Designing a minibinder against a glutaredoxin

The target was glutaredoxin from Gammaproteobacteria.

Target sequence: MTFMKRVVLYSMSHCPHCDAAKKYLSQQNIQFRLVNVKTAAGQKEFSKSGYRGVPILKVGDQFINGFSIKEFNKLYQL

Starting binder sequence: HSEERVEVRIRLIREKGKKLLEIEILAYDENGEIEELYAGPLYRADSKEQAYEALRKFARNFKEVLEKYGLSEELEEKLEEALNQ

The two are predicted to dock like this:
């Protein structure tokens, strides 16, 4: 792939699955933006996903509901 | 309180005989909560020279964010703080 996909992690505090997603991205040497959905700006952006729980990963233009290593790798490595 | 508080955070992590450099930009809301965070890759930084190379890669990859918040000058100071721990 000649174009690196952007990764956004929608997250909040006190969320073990969010922490796991953040740790995995860091360990895989993937740069990303984390958005805190409990803030006003974060909520506004998060509403565009159509999901209501975290974590949500946005890979390029596609969303993943929850953190799944298989699903993330499938989208990121395309 | 319309302006965001923004900082650079650099941490040196020792794992499995390696030194890894974690470089992040954190933006806080008016209540002190993290609003968003920009994370680079974990950079291999077993030497000071590698740490500075990692810093330059980070600065290149997040140039627009660093310029937007005026953070470019803080990078070297923050790196030296992390290396002296």
């Amino acid at each position: 792939m000649t174009f690196m996909k952007r990764v956004v992690l929608y997250s909040m505090s006190h969320c073990p699955h969010c922490d796991a997603a953040k740790k995995y991205l860091s360990q895989q040497n993937i740069q990303f933006r984390l958005v805190n959905v409990k803030t006003a700006a974060g909520q506004k952006e998060f509403s565009k996903s159509g999901y209501r729980g975290v974590p949500i990963l946005k890979v390029g233009d596609q969303f993943i509901n929850g953190f799944s290593i298989k699903e993330f790798n499938k989208l990121y490595q395309l | 309180h319309s302006e965001e508080r923004v900082e650079v955070r650099i941490r040196l992590i020792r794992e499995k005989g390696k030194k890894l450099l974690e470089i992040e930009i954190l933006a806080y809301d008016e209540n002190g909560e993290i609003e968003e965070l920009y994370a680079g890759p974990l950079y291999r930084a077993d030497s000071k020279e590698q740490a500075y190379e990692a810093l330059r890669k980070f600065a290149r990859n997040f140039k627009e964010v660093l310029e937007k918040y005026g953070l470019s000058e803080e990078l070297e100071e923050k790196l030296e703080e992390a290396l002296n721990q």

All structures and outcomes here came from computed predictions, not from measurements of binding.

Variant 1. The p.Glu33Asp + p.Glu35Gln variant was predicted to bind no differently from the template, meaning the best design so far, here the starting binder. Binder loop residue 33 only grazed the target, at Asn36 before and Thr39 after. On the binder's third strand, Gln35 reproduced the contacts of Glu35, hydrogen bonding backbone to backbone with target Asn36 and resting against Thr39 and Ala41. Glutamine has glutamate's reach without its charge, so the charge was probably dispensable. Neither swap was kept.

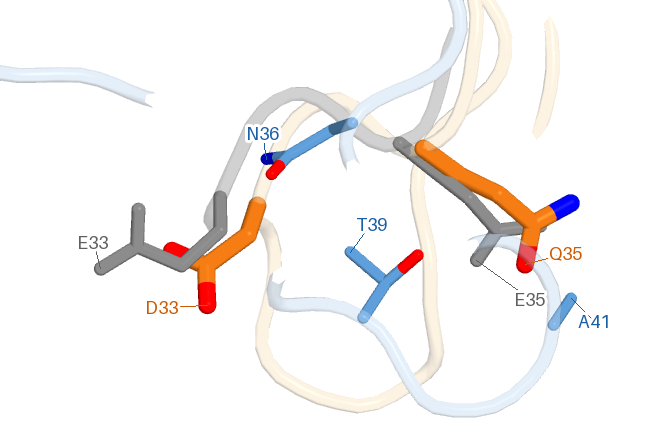
The p.Glu33Asp + p.Glu35Gln swaps near target Asn36, Thr39 and Ala41, with old side chains in gray, new ones in orange and target residues in blue. Only one of the repeated predictions is pictured each time, with dashes for its possible hydrogen bonds; the discussion ignores those that don't recur across predictions.

Variant 2. The swap p.Leu37Gln was binding-neutral in the prediction. This third-strand residue kept its backbone pairing with target Leu34, and the new amide added a hydrogen bond to target Lys22. An exposed hydrogen bond often gains little, because water already satisfies both partners. The template kept Leu37.

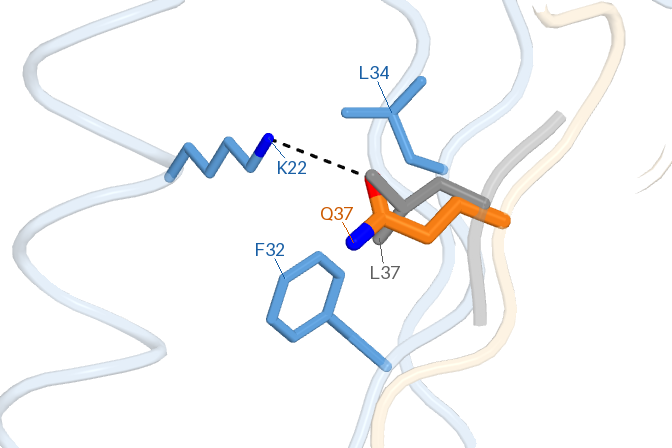
The p.Leu37Gln swap beside target Lys22, Phe32 and Leu34.

Variant 3. The p.Asp29Asn + p.Glu35Phe change seemed to hurt predicted binding severely. Binder loop residue Asp29 and strand residue Glu35 had both leaned on target Thr39, but the variant could not be placed reliably on the target. A rigid aromatic ring may have fitted poorly beside Thr39 and Ala41, although the lost charge at 29 could also have mattered. Both swaps were dropped.

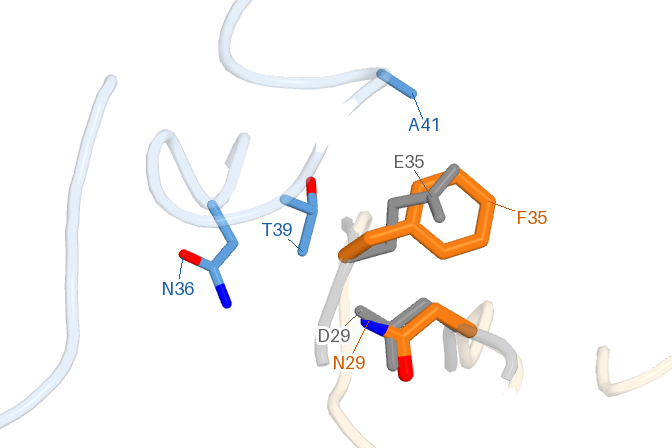
The p.Asp29Asn + p.Glu35Phe swaps with target Asn36, Thr39 and Ala41.

Variant 4. The p.Glu33Gln + p.Glu35Asp variant was a weaker predicted binder than the template. Binder residue 33 still only brushed target Asn36. Asp35 kept the backbone pairing and gained a hydrogen bond to target Thr39, but no longer reached Ala41. Aspartate is one methylene shorter than glutamate, which suggested that reach mattered more here than an extra polar contact. The pair was discarded.

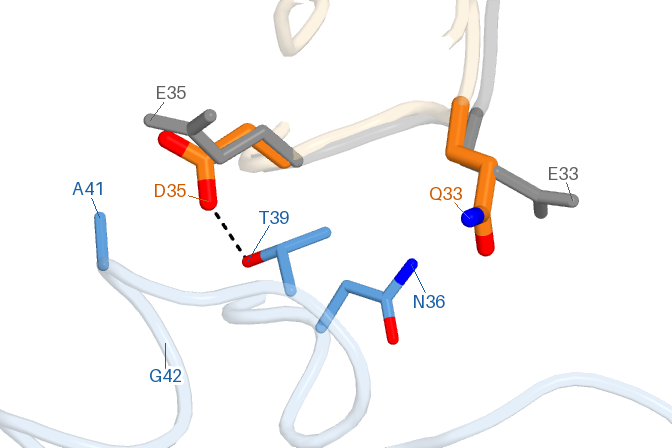
The p.Glu33Gln + p.Glu35Asp swaps with target Asn36, Thr39, Ala41 and Gly42.

Variant 5. The pair p.Glu35Asp + p.Pro41Glu was a large loss for predicted binding. Pro41, in the binder loop after the third strand, had lain against target Asn29 and Gln31. No dependable binding mode emerged for the variant. Asp35 had still allowed one in variant 4, so suspicion fell on the exchange of a compact, rigid proline for a flexible, charged residue. The template stayed unchanged.

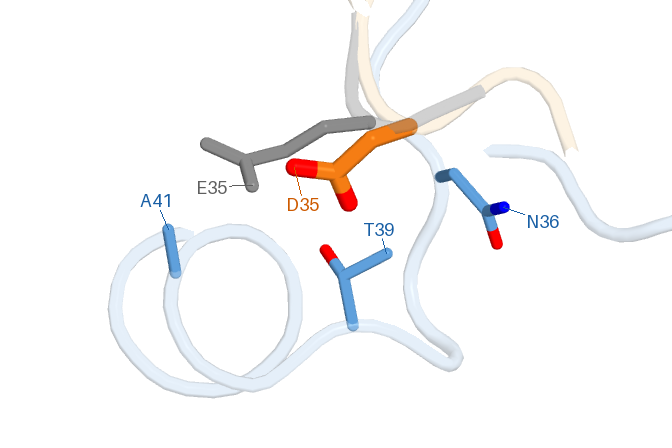
The p.Glu35Asp swap laid onto the template's pose, with target Asn36, Thr39 and Ala41.

Variant 6. The p.Ala39Ile + p.Phe62Asn change seemed to help predicted binding. Like alanine, Ile39 on the binder's third strand paired with the backbone of target Phe32 and touched that residue, but it offered more hydrophobic surface and a branched shape that favors strands. On the binder's first helix, Phe62 had rested against target Gln31. Asn62 hydrogen bonded to it instead, while binder Asn61 lost its own bond to Gln31. Either swap could have supplied the gain, and both entered the template.

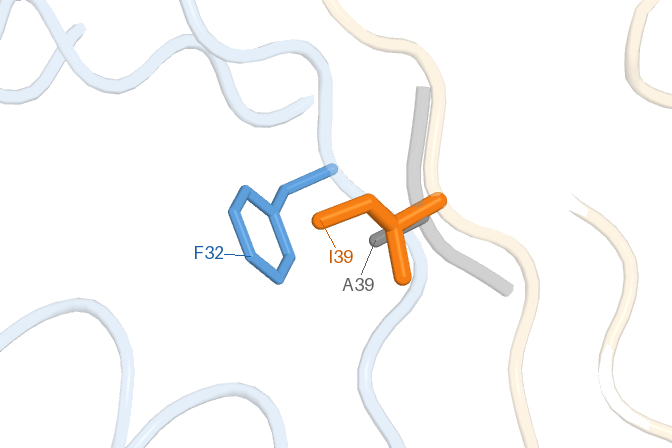
The p.Ala39Ile swap beside target Phe32.

Variant 7. The p.Glu35Ile + p.Tyr43His variant was predicted to bind far more weakly than the template. Binder Glu35 had engaged target Asn36, Thr39 and Ala41, whereas loop residue Tyr43 had made no lasting target contact. The variant's placement was uncertain. Branching close to the backbone may have suited position 35 less than a long, slender side chain, though His43 might have disturbed the binder's own fold. Neither was retained.

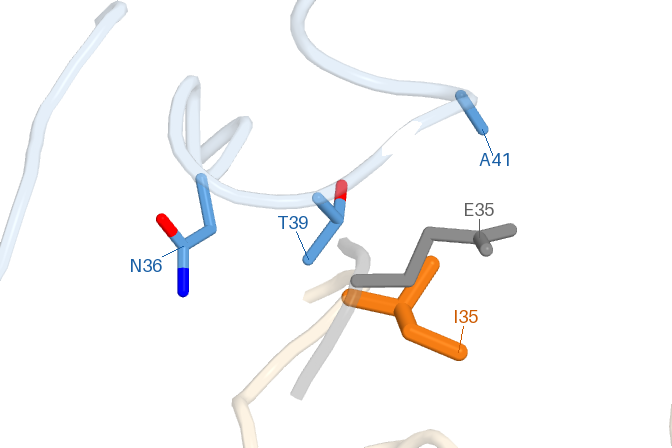
The p.Glu35Ile swap with target Asn36, Thr39 and Ala41.

Variant 8. The pair p.Glu36Asn + p.Pro41Ser was a heavy loss for computed binding. Glu36 on the binder's third strand had formed a salt bridge with target Arg33, which a shorter, neutral asparagine cannot do. Serine also removed the proline ring that had met target Asn29 and Gln31. No convincing complex was modelled, and the two effects could not be separated. Both swaps were set aside.

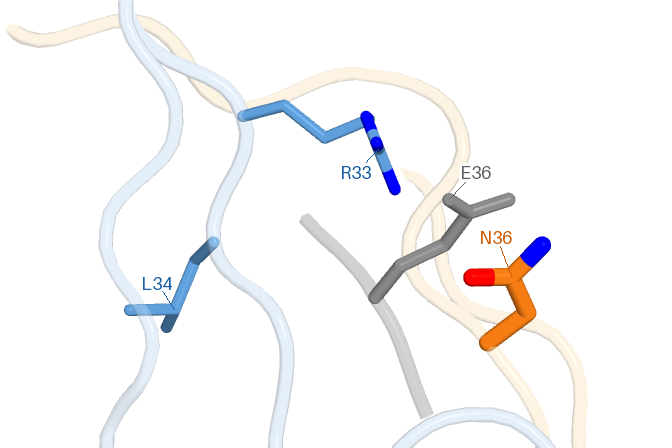
The p.Glu36Asn swap near target Arg33 and Leu34.

Variant 9. The p.Leu37Phe change seemed to hurt greatly in the prediction. In this template, binder Leu37 both paired with the backbone of target Leu34 and lay against that residue. Phe37 kept these contacts and spread onto target Lys22 and Phe32, so the contacts alone did not explain the loss. The ring may have crowded the paired strands. As the only swap, it showed that touching more of the target need not improve a design, and it was not kept.

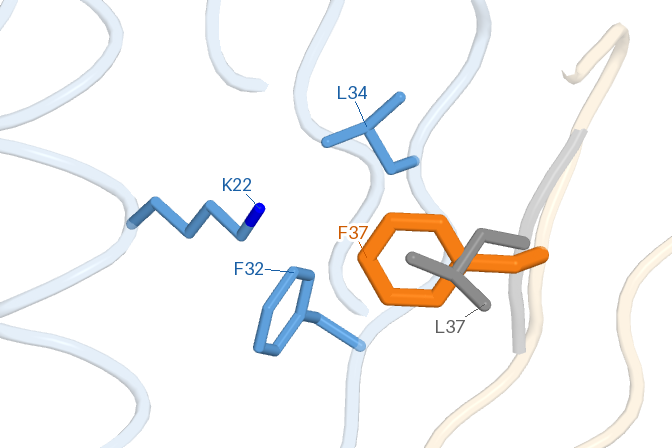
The p.Leu37Phe swap among target Lys22, Phe32 and Leu34.

Variant 10. The p.Glu36Ser + p.Pro41Ala variant was a much weaker predicted binder than the template. As in variant 8, the binder gave up both its salt bridge to target Arg33 and its proline beside target Asn29 and Gln31, and no trustworthy pose remained. A small nonpolar residue at 41 did not rescue the combination, perhaps because alanine restrains a loop less than proline does. The template kept Glu36 and Pro41.

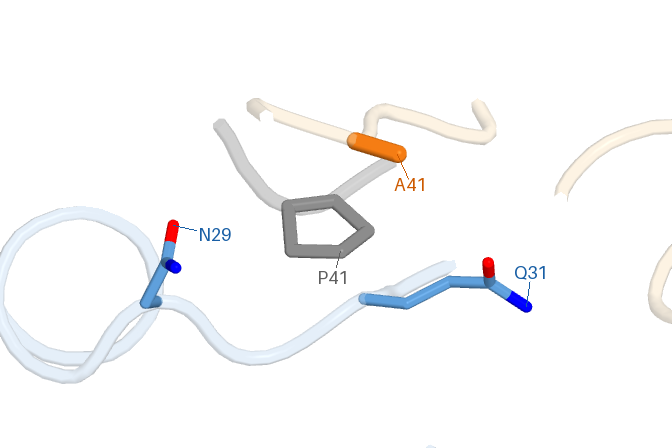
The p.Pro41Ala swap laid onto the template's pose, with target Asn29 and Gln31.

Variant 11. The pair p.Ile34Leu + p.Leu42Ile was a gain for predicted binding. These binder loop residues flanked the third strand. Before and after, residue 34 made a backbone hydrogen bond to target Asn36, and residue 42 made one to target Asn29. The unchanged contacts did not account for the gain, though moving a side-chain branch may have helped either loop settle. Both swaps joined the template.

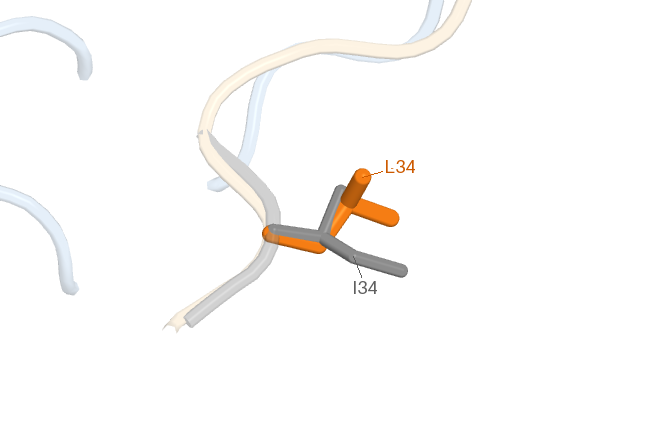
The p.Ile34Leu swap, with no target residue close enough to be drawn.

Variant 12. The p.Glu36Arg + p.Leu37Met change seemed to do great harm to modelled binding. Binder Glu36 had been salt-bridged to target Arg33, and binder Leu37 had paired with target Leu34. The variant found no reliable position on the target. Putting a positive charge opposite Arg33 probably turned attraction into repulsion, although a contribution from methionine could not be excluded. Neither swap went forward.

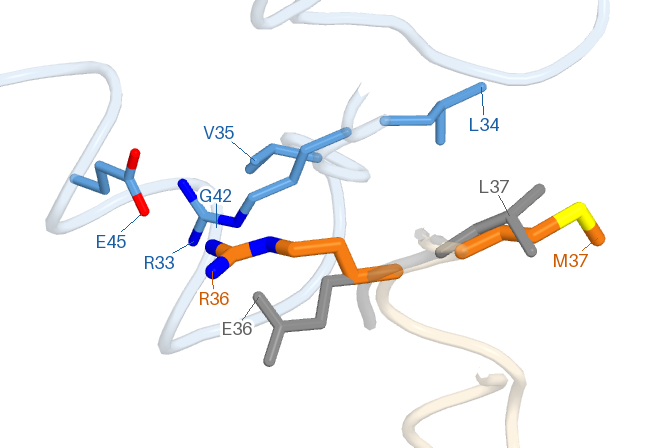
The p.Glu36Arg + p.Leu37Met swaps laid onto the template's pose, with target Arg33, Leu34, Val35, Gly42 and Glu45.

Variant 13. The p.Asn62Asp variant was expected to bind far more weakly than the template. Binder Asn62 had hydrogen bonded to target Gln31, and with aspartate the complex could no longer be modelled with confidence. The two side chains are nearly the same size, but aspartate is charged and cannot donate a hydrogen bond. Since phenylalanine had also supported a modelled complex, an unwelcome negative charge was the likelier cause. Asn62 stayed.

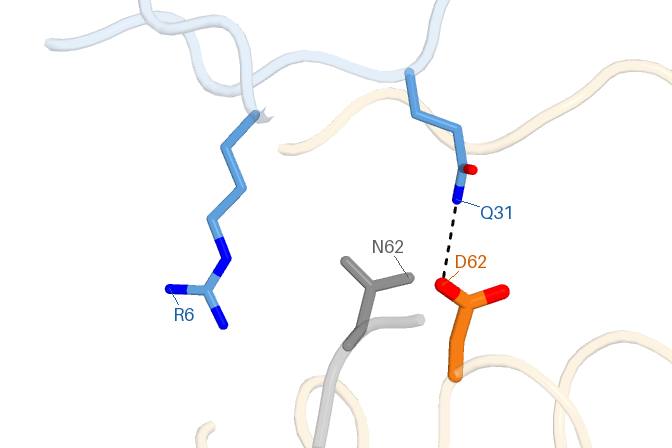
The p.Asn62Asp swap near target Arg6 and Gln31.

Variant 14. The swap p.Leu37Gln was a gain for computed binding on this template. Binder Gln37 kept the backbone pairing with target Leu34, without the bond to target Lys22 seen in variant 2, so no new contact explained the improvement. The same swap had been neutral before positions 34, 39, 42 and 62 changed, suggesting that its value depended on the rest of the binder. Gln37 entered the template.

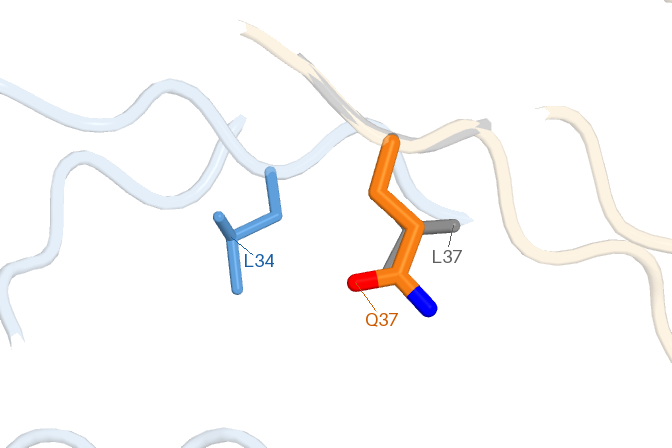
The p.Leu37Gln swap beside target Leu34.

Variant 15. The p.Glu33Lys + p.Pro41Ser change seemed to hurt predicted binding badly. Binder Glu33 had only skimmed target Thr39, while Pro41 had sat against target Asn29 and Gln31. The variant had no well-defined pose. The charge reversal at 33 may have contributed, but every variant lacking Pro41 had lost its pose in this way, which pointed toward the proline. Both swaps were dropped.

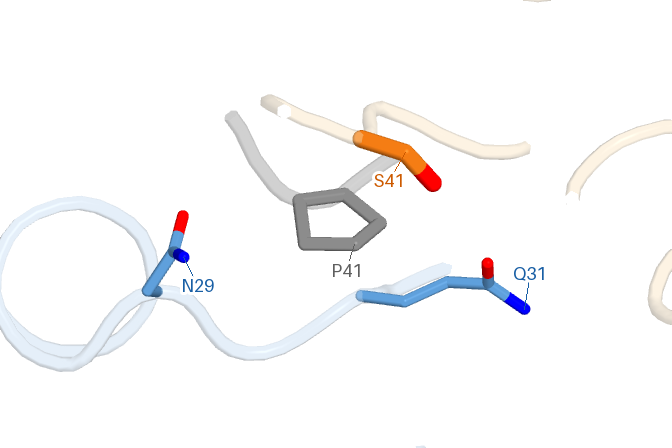
The p.Pro41Ser swap laid onto the template's pose, with target Asn29 and Gln31.

Variant 16. The p.Leu34Val + p.Ile39Ala variant was a weaker predicted binder than the template. Binder Val34 kept the backbone bond to target Asn36, and binder Ala39 still paired with and touched target Phe32. The smaller alanine plausibly covered less of Phe32, which agreed with variant 6. However, valine also restored the early branch that isoleucine had placed at 34, so either swap could have been responsible. Leu34 and Ile39 remained in the binder.

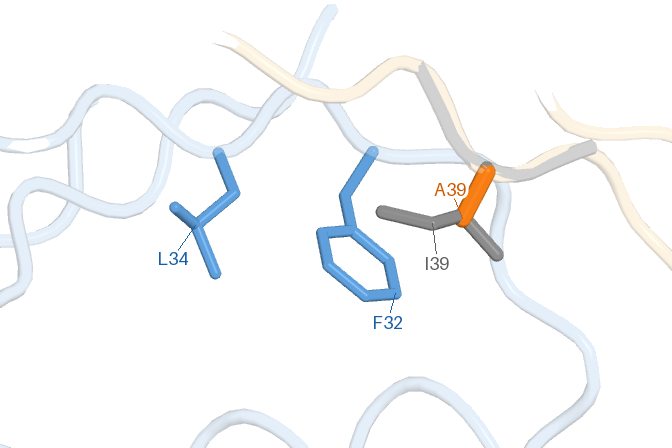
The p.Ile39Ala swap near target Phe32 and Leu34.

Variant 17. The swap p.Lys57Glu was predicted to be binding-neutral. Neither side chain at this position on the binder's first helix made persistent contact with the target. That probably explained why a full charge reversal was tolerated here, while adding a charge at nearby position 62 was not. The template kept Lys57.

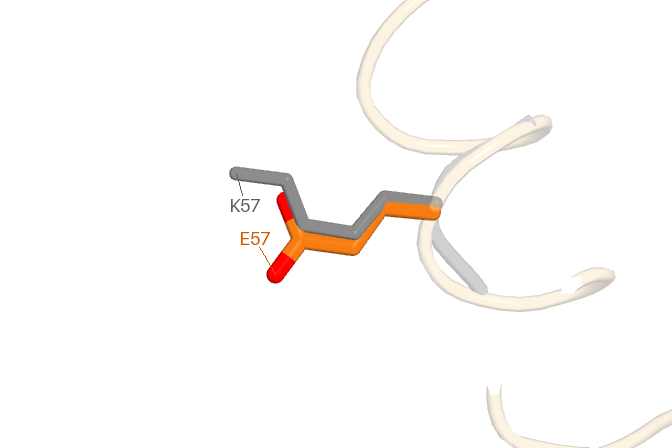
The p.Lys57Glu swap, with no target residue near enough to be shown.

Variant 18. The p.Glu30Pro change seemed to do nothing to predicted binding. This binder loop residue had no regular contact with the target before or after. Proline restricts the backbone, but the loop apparently accommodated it without benefit to the interface. The swap was not adopted.

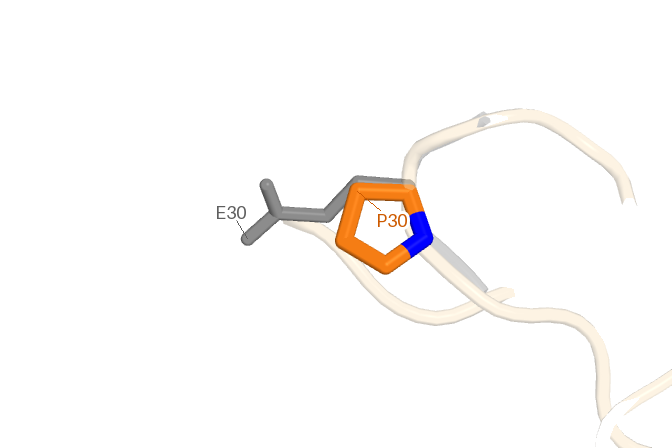
The p.Glu30Pro swap, with no target residue close enough to appear.

Variant 19. The p.Leu34Tyr + p.Glu35Gln variant was a far weaker predicted binder than the template. Binder Tyr34 kept the backbone bond to target Asn36, Gln35 kept all the contacts of Glu35, and Gln37 newly leaned against target Leu34. These contacts did not explain the drop. Gln35 had been tolerated in variant 1, so the bulky tyrosine was the likelier cause, although the template had changed since then. Neither swap was kept.

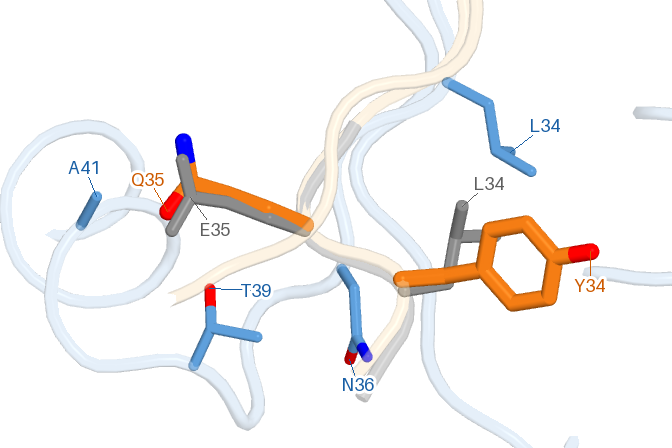
The p.Leu34Tyr + p.Glu35Gln swaps with target Leu34, Asn36, Thr39 and Ala41.

The best design overall was variant 14, which differed from the start by p.Ile34Leu + p.Leu37Gln + p.Ala39Ile + p.Leu42Ile + p.Phe62Asn. It was predicted to bind far better than the starting binder, with a confidently modelled interface.

Final binder sequence: HSEERVEVRIRLIREKGKKLLEIEILAYDENGELEEQYIGPIYRADSKEQAYEALRKFARNNKEVLEKYGLSEELEEKLEEALNQ

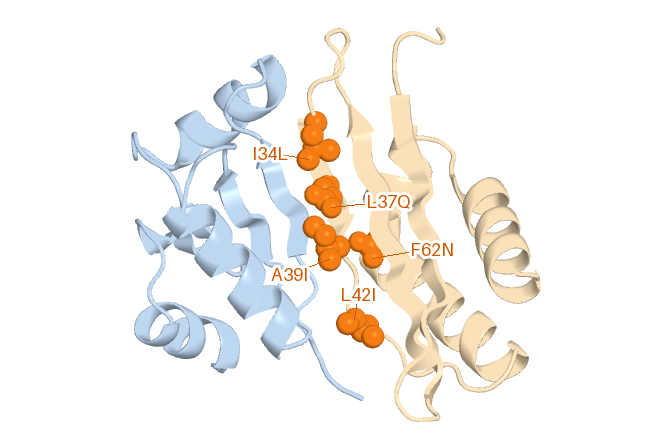
The whole final complex, with the target in pale blue, the binder in pale orange and the side chains that differ from the start as orange spheres.

Against this target, the predictions favored a binder strand laid alongside the target's strand from Phe32 to Asn36. Binder residues 35, 37 and 39 paired with the backbones of target Asn36, Leu34 and Phe32. Further backbone hydrogen bonds joined binder residues 34, 42 and 61 to target Asn36, Asn29 and Arg6.

Along the binder strand, the predictions favored a long, unbranched glutamate or glutamine at 35 to reach target Thr39 and Ala41. Target Arg33 was met by an acidic Glu36 and by Tyr38, which lay against it and hydrogen bonded to it, though Tyr38 was never varied. Flexible, polar glutamine did best at 37, and hydrophobic isoleucine appeared to suit 39, opposite target Phe32. Around the strand, the favored binder residues were Leu34, Ile42, a rigid Pro41 against target Asn29 and Gln31, and a neutral Asn62 bonding to Gln31.

The clearest things to avoid, each shown by a single swap, were phenylalanine at binder position 37 and aspartate at 62. On the less certain evidence of paired swaps, the predictions also disfavored an aromatic residue at 34, a shortened, branched or aromatic side chain at 35, loss of the negative charge at 36, and replacement of Pro41.